The target is the fluoride-specific ion channel FluC from Cyanophyceae.

Target sequence: MLDLGMRGAIAISLGAVFGALSRYFVTLLFNLLFTTTFPLGTFVINLTGCIGIGFVTTLLGAQLTSLSPDVKLLLVTGFMGSYTTFSTYGLETFALLQSAQTGRAIAYWLGSAVAALPCVYLGVSLARWGQSL

Starting nanobody, numbered sequentially along the chain: QVQLQESGGGLVQAGGSLRLSCAASGTIDIIKYMGWYRQAPGKERELVAGILVFGITEYADSVKGRFTISRDNAKNTVYLQMNSLKPEDTAVYYCAVIINKGVYPNDSELYWGQGTQVTVSS

Predicted starting complex, target first:
Amino acid sequence: MLDLGMRGAIAISLGAVFGALSRYFVTLLFNLLFTTTFPLGTFVINLTGCIGIGFVTTLLGAQLTSLSPDVKLLLVTGFMGSYTTFSTYGLETFALLQSAQTGRAIAYWLGSAVAALPCVYLGVSLARWGQSL
Amino acid sequence: QVQLQESGGGLVQAGGSLRLSCAASGTIDIIKYMGWYRQAPGKERELVAGILVFGITEYADSVKGRFTISRDNAKNTVYLQMNSLKPEDTAVYYCAVIINKGVYPNDSELYWGQGTQVTVSS
């Protein structure tokens, strides 16, 4: 019982370290490459995360009996939990509104929300394509 | 506190050259953008040239081929080499920098220099 809890915590922790570092470096890279106030880093991170979660959960669903619960904890709870960010998405939308960039704020706010589901669908479709090959 | 030190302005005859420099001090943060803007009397401030930390440059059409922007990241200094100067280039030239205080666009801050006068006589 405690040994299974310890393995889960370790798996989540390993995934979370890489997820958080990936978000940090991707966000930094986009901030250095562009002068725009549109939050390109967070936008790309959250949408690629939607693709990734659709892909990973489809593969894991097809492999239910053969894969360790630790792999799901590492990839989904750990990595994706720290890689994507809803709180930063909210904060960056608020910052755009406070600086009177309402058009940019609406595009980011609604664009992220609207694109999320198609991105999950894309991830699911890619996983199914890979399984059919 | 971030400070911008501009130099190299002055009076020059048409066809002449000047080299502007702007040194940024008072920060250890990455300066992701350094550029030059100018404002002639009665006109709005307009872009002249800019350069990103990775070396991507931009120029106004009116100065393309005559002006060259460069930066020294070790000294946090931007240079504007102005060749074949015209009376139309007469303006106050302002150094502008965008300092990256964090990883997000909202963490970036824009700073302006005091301006240096460039006068091109015919």
């Amino acid at each position: 019982m405690l040994d299974l809890g310890m393995r889960g915590a370790i798996a989540i922790s390993l995934g979370a370290v890489f997820g958080a570092l990936s978000r940090y470096f991707v966000t930094l890279l986009f901030n250095l490459l562009f002068t725009t106030t549109f939050p390109l880093g967070t936008f790309v991170i959250n949408l690629t995360g939607c693709i990734g979660i659709g892909f990973v959960t489809t593969l894991l669903g097809a492999q239910l009996t053969s894969l360790s619960p630790d792999v799901k904890l590492l990839l989904v709870t750990g990595f994706m939990g720290s890689y994507t960010t809803f709180s930063t998405y909210g904060l960056e939308t608020f910052a755009l509104l406070q600086s009177a960039q309402t058009g940019r704020a609406i595009a980011y706010w609604l664009g992220s929300a609207v694109a999320a589901l198609p991105c999950v669908y894309l991830g699911v479709s890619l996983a199914r394509w890979g399984q059919s090959l | 506190q971030v400070q911008l030190q501009e130099s190299g302005g002055g009076l020059v005859q048409a066809g002449g050259s000047l080299r502007l420099s702007c040194a940024a001090s008072g920060t250890i943060d990455i300066i992701k953008y350094m550029g030059w803007y100018r404002q002639a009397p009665g006109k709005e401030r307009e872009l002249v040239a800019g350069i990103l930390v990775f070396g991507i440059t931009e120029y106004a059409d009116s100065v393309k081929g005559r002006f060259t922007i460069s930066r020294d990241n070790a000294k946090n200094t931007v240079y504007l080499q102005m060749n074949s100067l015209k009376p139309e280039d007469t303006a106050v030239y302002y150094c502008a920098v965008i300092i990256n205080k964090g990883v997000y666009p909202n963490d970036s801050e824009l700073y302006w220099g005091q301006g240096t006068q460039v006068t091109v006589s015919s």

All structures and outcomes here are computed predictions, and real binding may differ.

Round 1 changes Y to F at position 104, in the nanobody's CDR3 loop, and ranks worse than the starting design, our initial reference. Y104 rests against the target's T27 and T88, and its backbone hydrogen bonds to target N31. With F, the model cannot place the nanobody confidently. The substitution removes only a hydroxyl, which suggests that the ring's polar tip matters in this polar patch.

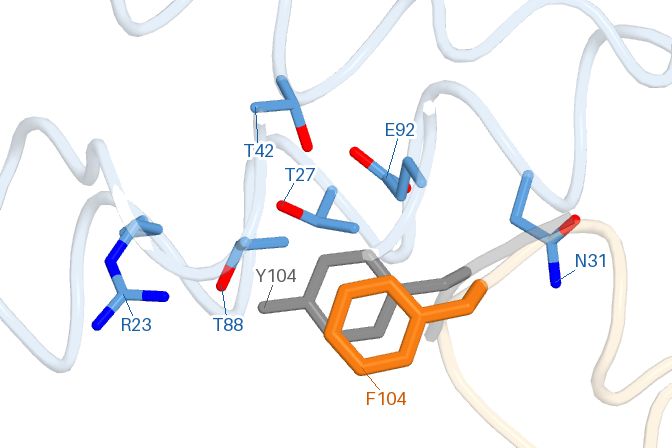
Y to F at position 104, with the old side chain in gray, the new one in orange and target residues, including T27, N31 and T88, in blue. Only one of the repeated predictions is pictured each time, with dashes for its possible hydrogen bonds; only those that persist from model to model count as bonds in the text.

Round 2, S to Y at position 108 in CDR3, is predicted to weaken binding. The small serine hydrogen bonds to target N31, while the tyrosine variant has no reliable pose. A bulky ring may be unable to offer its hydroxyl at such short range.

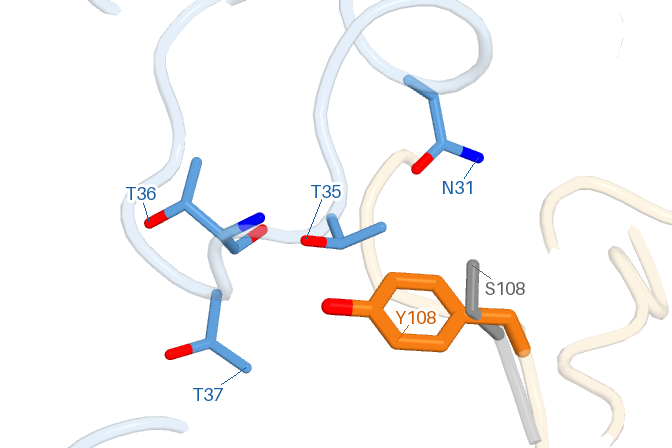
S to Y at position 108, overlaid on the reference pose near target N31 and T35.

Round 3 pairs two CDR3 substitutions, N to Q at position 100 and N to H at position 106, and ranks worse. In the reference, N100 hydrogen bonds to target N31 and N106 only grazes target A95. The variant's placement is uncertain, and this round cannot separate the two effects.

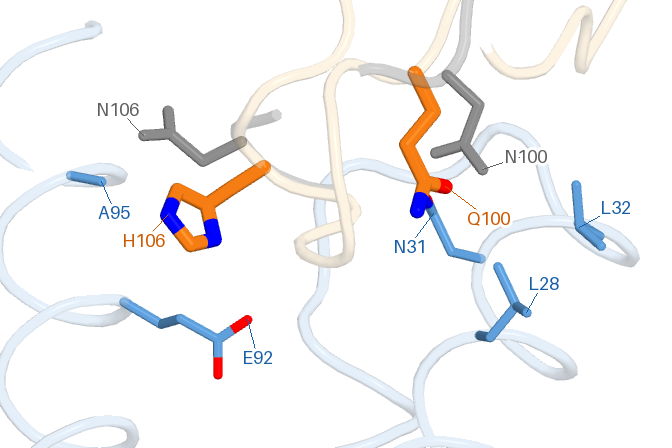
N to Q at position 100 and N to H at position 106, overlaid on the reference pose near target N31 and A95.

In round 4, Y to F at position 33 in CDR1 leaves the ranking about the same, so the reference keeps its tyrosine. Both rings lie against target T35, and the hydroxyl appears dispensable here.

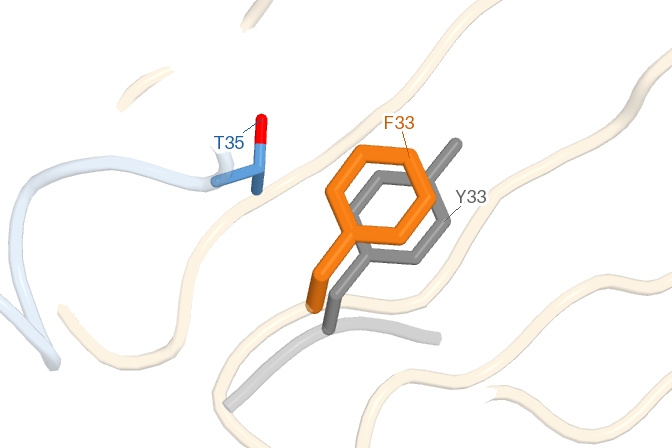
Y to F at position 33, beside target T35.

Round 5 tries Y to A at position 33, and the design is predicted to bind worse. The ring that met target T35 is gone, and no dependable pose emerges. Since F is tolerated and A is not, the ring's broad surface is probably what counts.

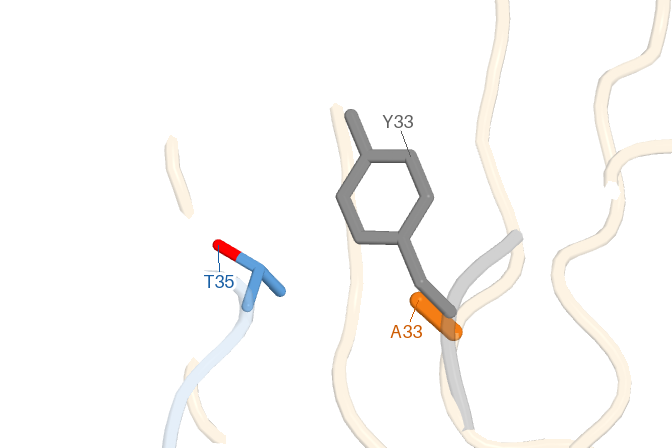
Y to A at position 33, beside target T35.

Round 6 combines K to R at position 32 in CDR1 with Y to F at position 104, and ranks worse. The nanobody's K32 hydrogen bonds to target N31 and to the backbone of target N31 and F34, while leaning on target L32. Arginine's wider tip might fit that arrangement poorly, but the variant's contacts are uncertain, and F104 already ranks worse alone.

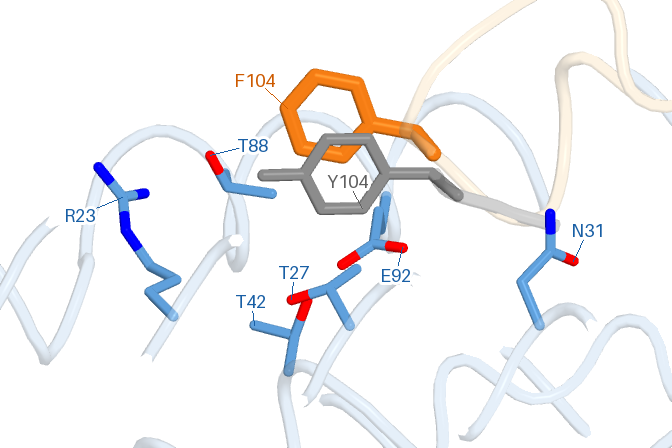
Y to F at position 104, overlaid on the reference pose near target T27, N31 and T88.

Round 7 brings Y to K at position 104 and S to N at position 108, which together are predicted to weaken binding. A flexible, charged chain replaces the ring against target T27 and T88, and an amide replaces the hydroxyl bonded to target N31. Either could be why the model finds no convincing placement.

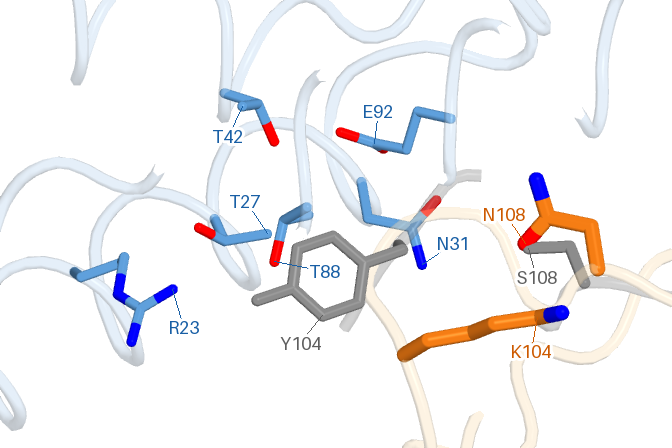
Y to K at position 104 and S to N at position 108, overlaid on the reference pose near target T27, N31 and T88.

With P to N at position 105 in CDR3, round 8 ranks worse. Proline sits against T37 in a target loop, whereas the asparagine variant cannot be positioned with confidence. Proline also restricts the backbone, so losing it may cost both a contact and the shape of CDR3.

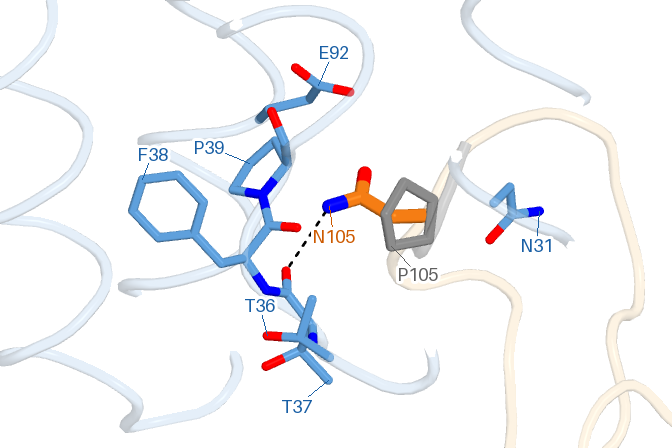
P to N at position 105, near target T36, T37, F38 and P39.

Round 9 makes K to W at position 32 and Y to W at position 104, and is predicted to bind worse. Tryptophan lacks the amino tip suited to lysine's hydrogen bonds with target N31 and F34, and it needs more room than tyrosine beside target T27 and T88. With two changes and no trustworthy pose, the cause stays open.

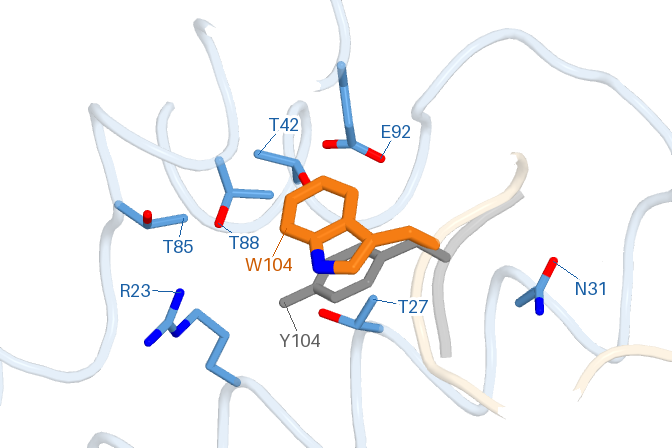
Y to W at position 104, overlaid on the reference pose near target T27, T85 and T88.

Round 10 moves to CDR2 with L to R at position 52 and V to A at position 53, and the pair ranks worse. The nanobody's L52 only brushes target L32, L33 and T35, and its V53 skims target L32. Such light contacts do not readily explain the result, and the new pose is too uncertain to help.

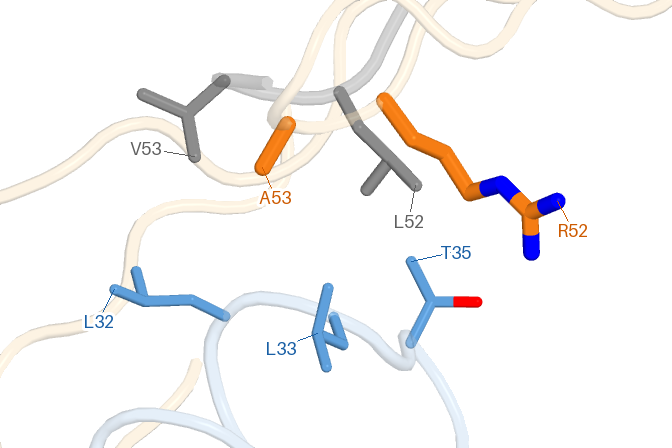
L to R at position 52 and V to A at position 53, near target L32, L33 and T35.

Round 11, V to L at position 103 in CDR3, is predicted to strengthen binding and gives a new reference. Valine lies against Y24, T27 and L28 on a target helix. Leucine packs against target Y24 and L28 and adds a hydrogen bond from its backbone to target N31. Its longer hydrophobic side chain may let the loop settle into a better position along the helix.

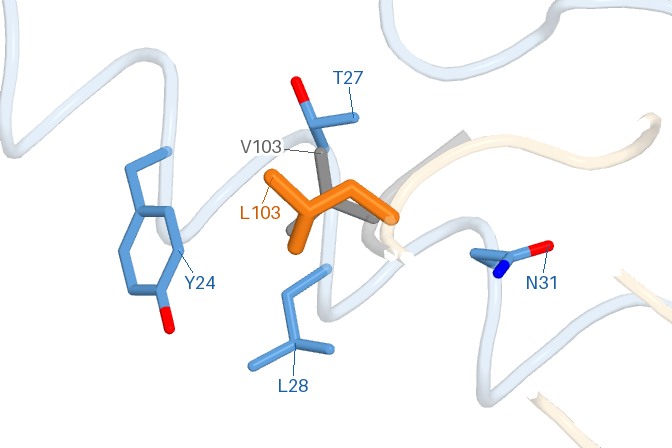
V to L at position 103, with target Y24, T27, L28 and N31.

Round 12 adds V to I at position 53 and N to M at position 100, and the design ranks better, so both carry forward. Like valine before it, I53 makes only glancing contact with target L32. M100 trades a hydrogen bond to target N31 for packing against target L28, N31 and L32. A flexible, nonpolar chain plausibly suits those leucines better than the amide of N or Q, although neither substitution is tested alone.

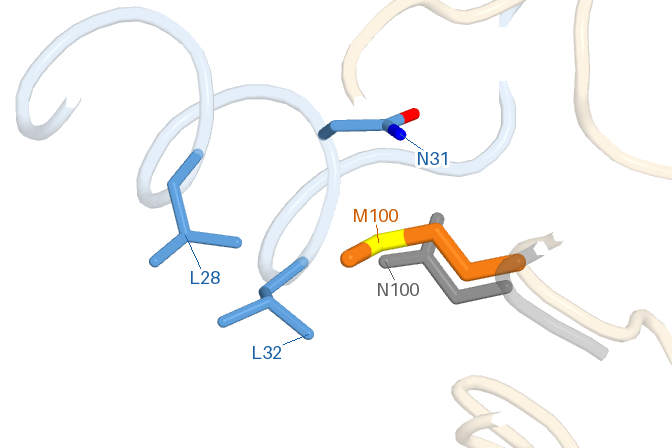
N to M at position 100, with target L28, N31 and L32.

In round 13, G to R at position 102 in CDR3 ranks far worse. Glycine's backbone hydrogen bonds to target N31, and with arginine the model loses confidence in the pose. Glycine can adopt backbone angles that other residues resist, and the loop may need that freedom here.

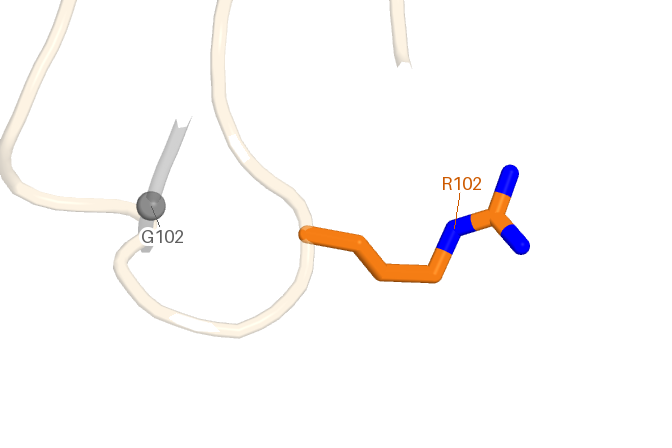
G to R at position 102, overlaid on the reference pose with no target residue close enough to draw.

Round 14 makes N to H at position 106 alone, and the design is predicted to bind better, becoming the reference. By now N106 rests against target A95; histidine keeps that contact and also reaches target L91. Its ring probably covers more of this nonpolar helix surface. That casts suspicion on Q100 in round 3, although the surrounding sequence has changed since then.

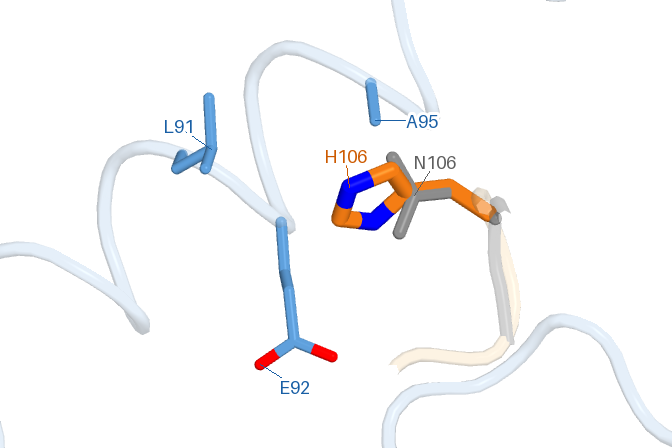
N to H at position 106, with target L91, E92 and A95.

Round 15 couples I to K at position 98 with Y to S at position 104, both in CDR3, and is predicted to weaken binding greatly. In the reference, I98 meets target T35, while Y104 still covers target T27 and T88. The variant has no credible pose. Adding a charge at one packing site or stripping the ring from the other could each be responsible.

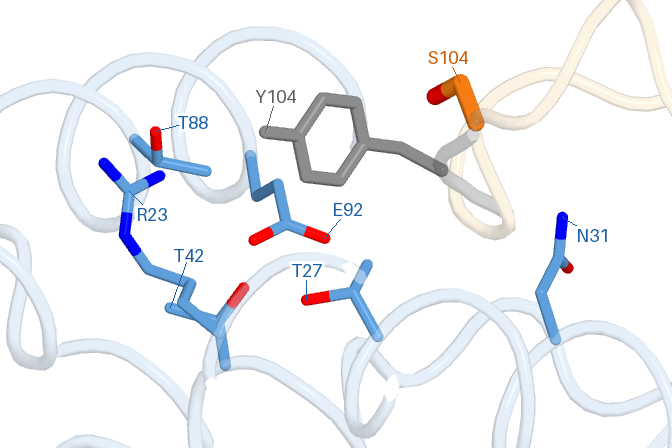
Y to S at position 104, overlaid on the reference pose near target T27 and T88.

Round 16, L to S at position 103, ranks far worse. In the current reference, leucine touches target Y24, T27 and L28. Serine keeps the latter two and the backbone hydrogen bond to target N31, but loses target Y24. The nanobody's Y104 even regains a backbone bond to target N31, yet that apparently cannot make up for the lost hydrophobic packing.

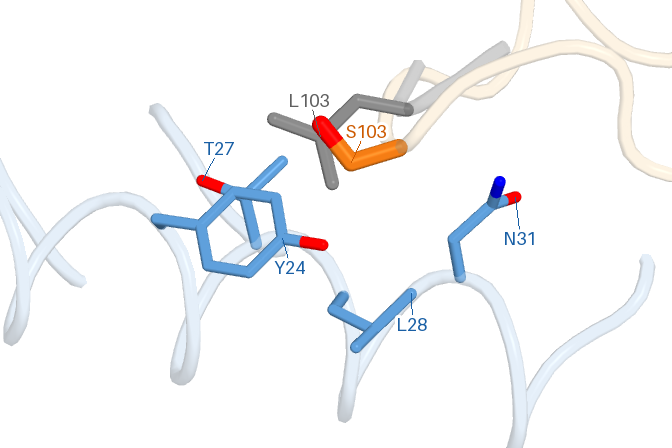
L to S at position 103, with target Y24, T27, L28 and N31.

The best design overall is the one from round 14. It carries V to I at position 53, N to M at position 100, V to L at position 103 and N to H at position 106. It ranks far better than the start, and its interface is predicted with confidence.

Final nanobody: QVQLQESGGGLVQAGGSLRLSCAASGTIDIIKYMGWYRQAPGKERELVAGILIFGITEYADSVKGRFTISRDNAKNTVYLQMNSLKPEDTAVYYCAVIIMKGLYPHDSELYWGQGTQVTVSS

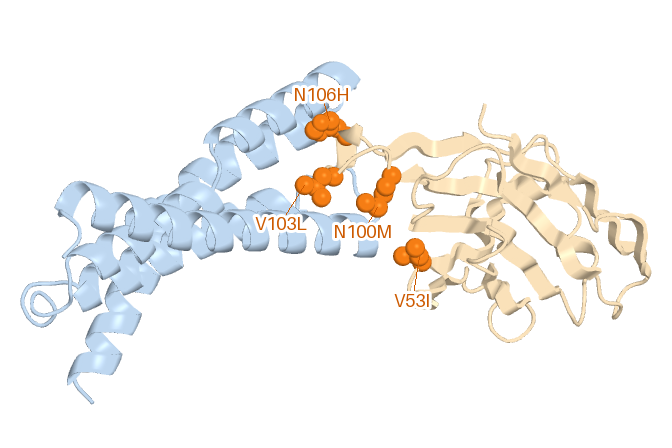
The whole final complex, with the target in pale blue, the nanobody in pale orange and side chains that differ from the start as orange spheres.

The predictions favor a binder that hydrogen bonds to target N31 and covers the hydrophobic helix surface around it. On the nanobody, K32 and the backbones of G102 and L103 supply those bonds. Position 103 does best with a nonpolar side chain that reaches target Y24, with L ahead of V and far ahead of S. M100, favored in combination with I53, lies against target L32, and the nanobody's untested F54 covers target L32 and L33.

Elsewhere on the binder, the predictions favor tyrosine at 104 against target T27 and T88, proline at 105 against target T37, and histidine at 106 against target L91 and A95. Target T35 is served by I98 and an aromatic ring at 33, either Y or F. The changes to avoid are a bulky residue in place of G102 or S108, a much smaller one at 33 or 103, and the loss of P105 or the Y104 hydroxyl. New positive charges at 52, 98 and 104 also appear only in designs that rank worse, though always alongside another substitution.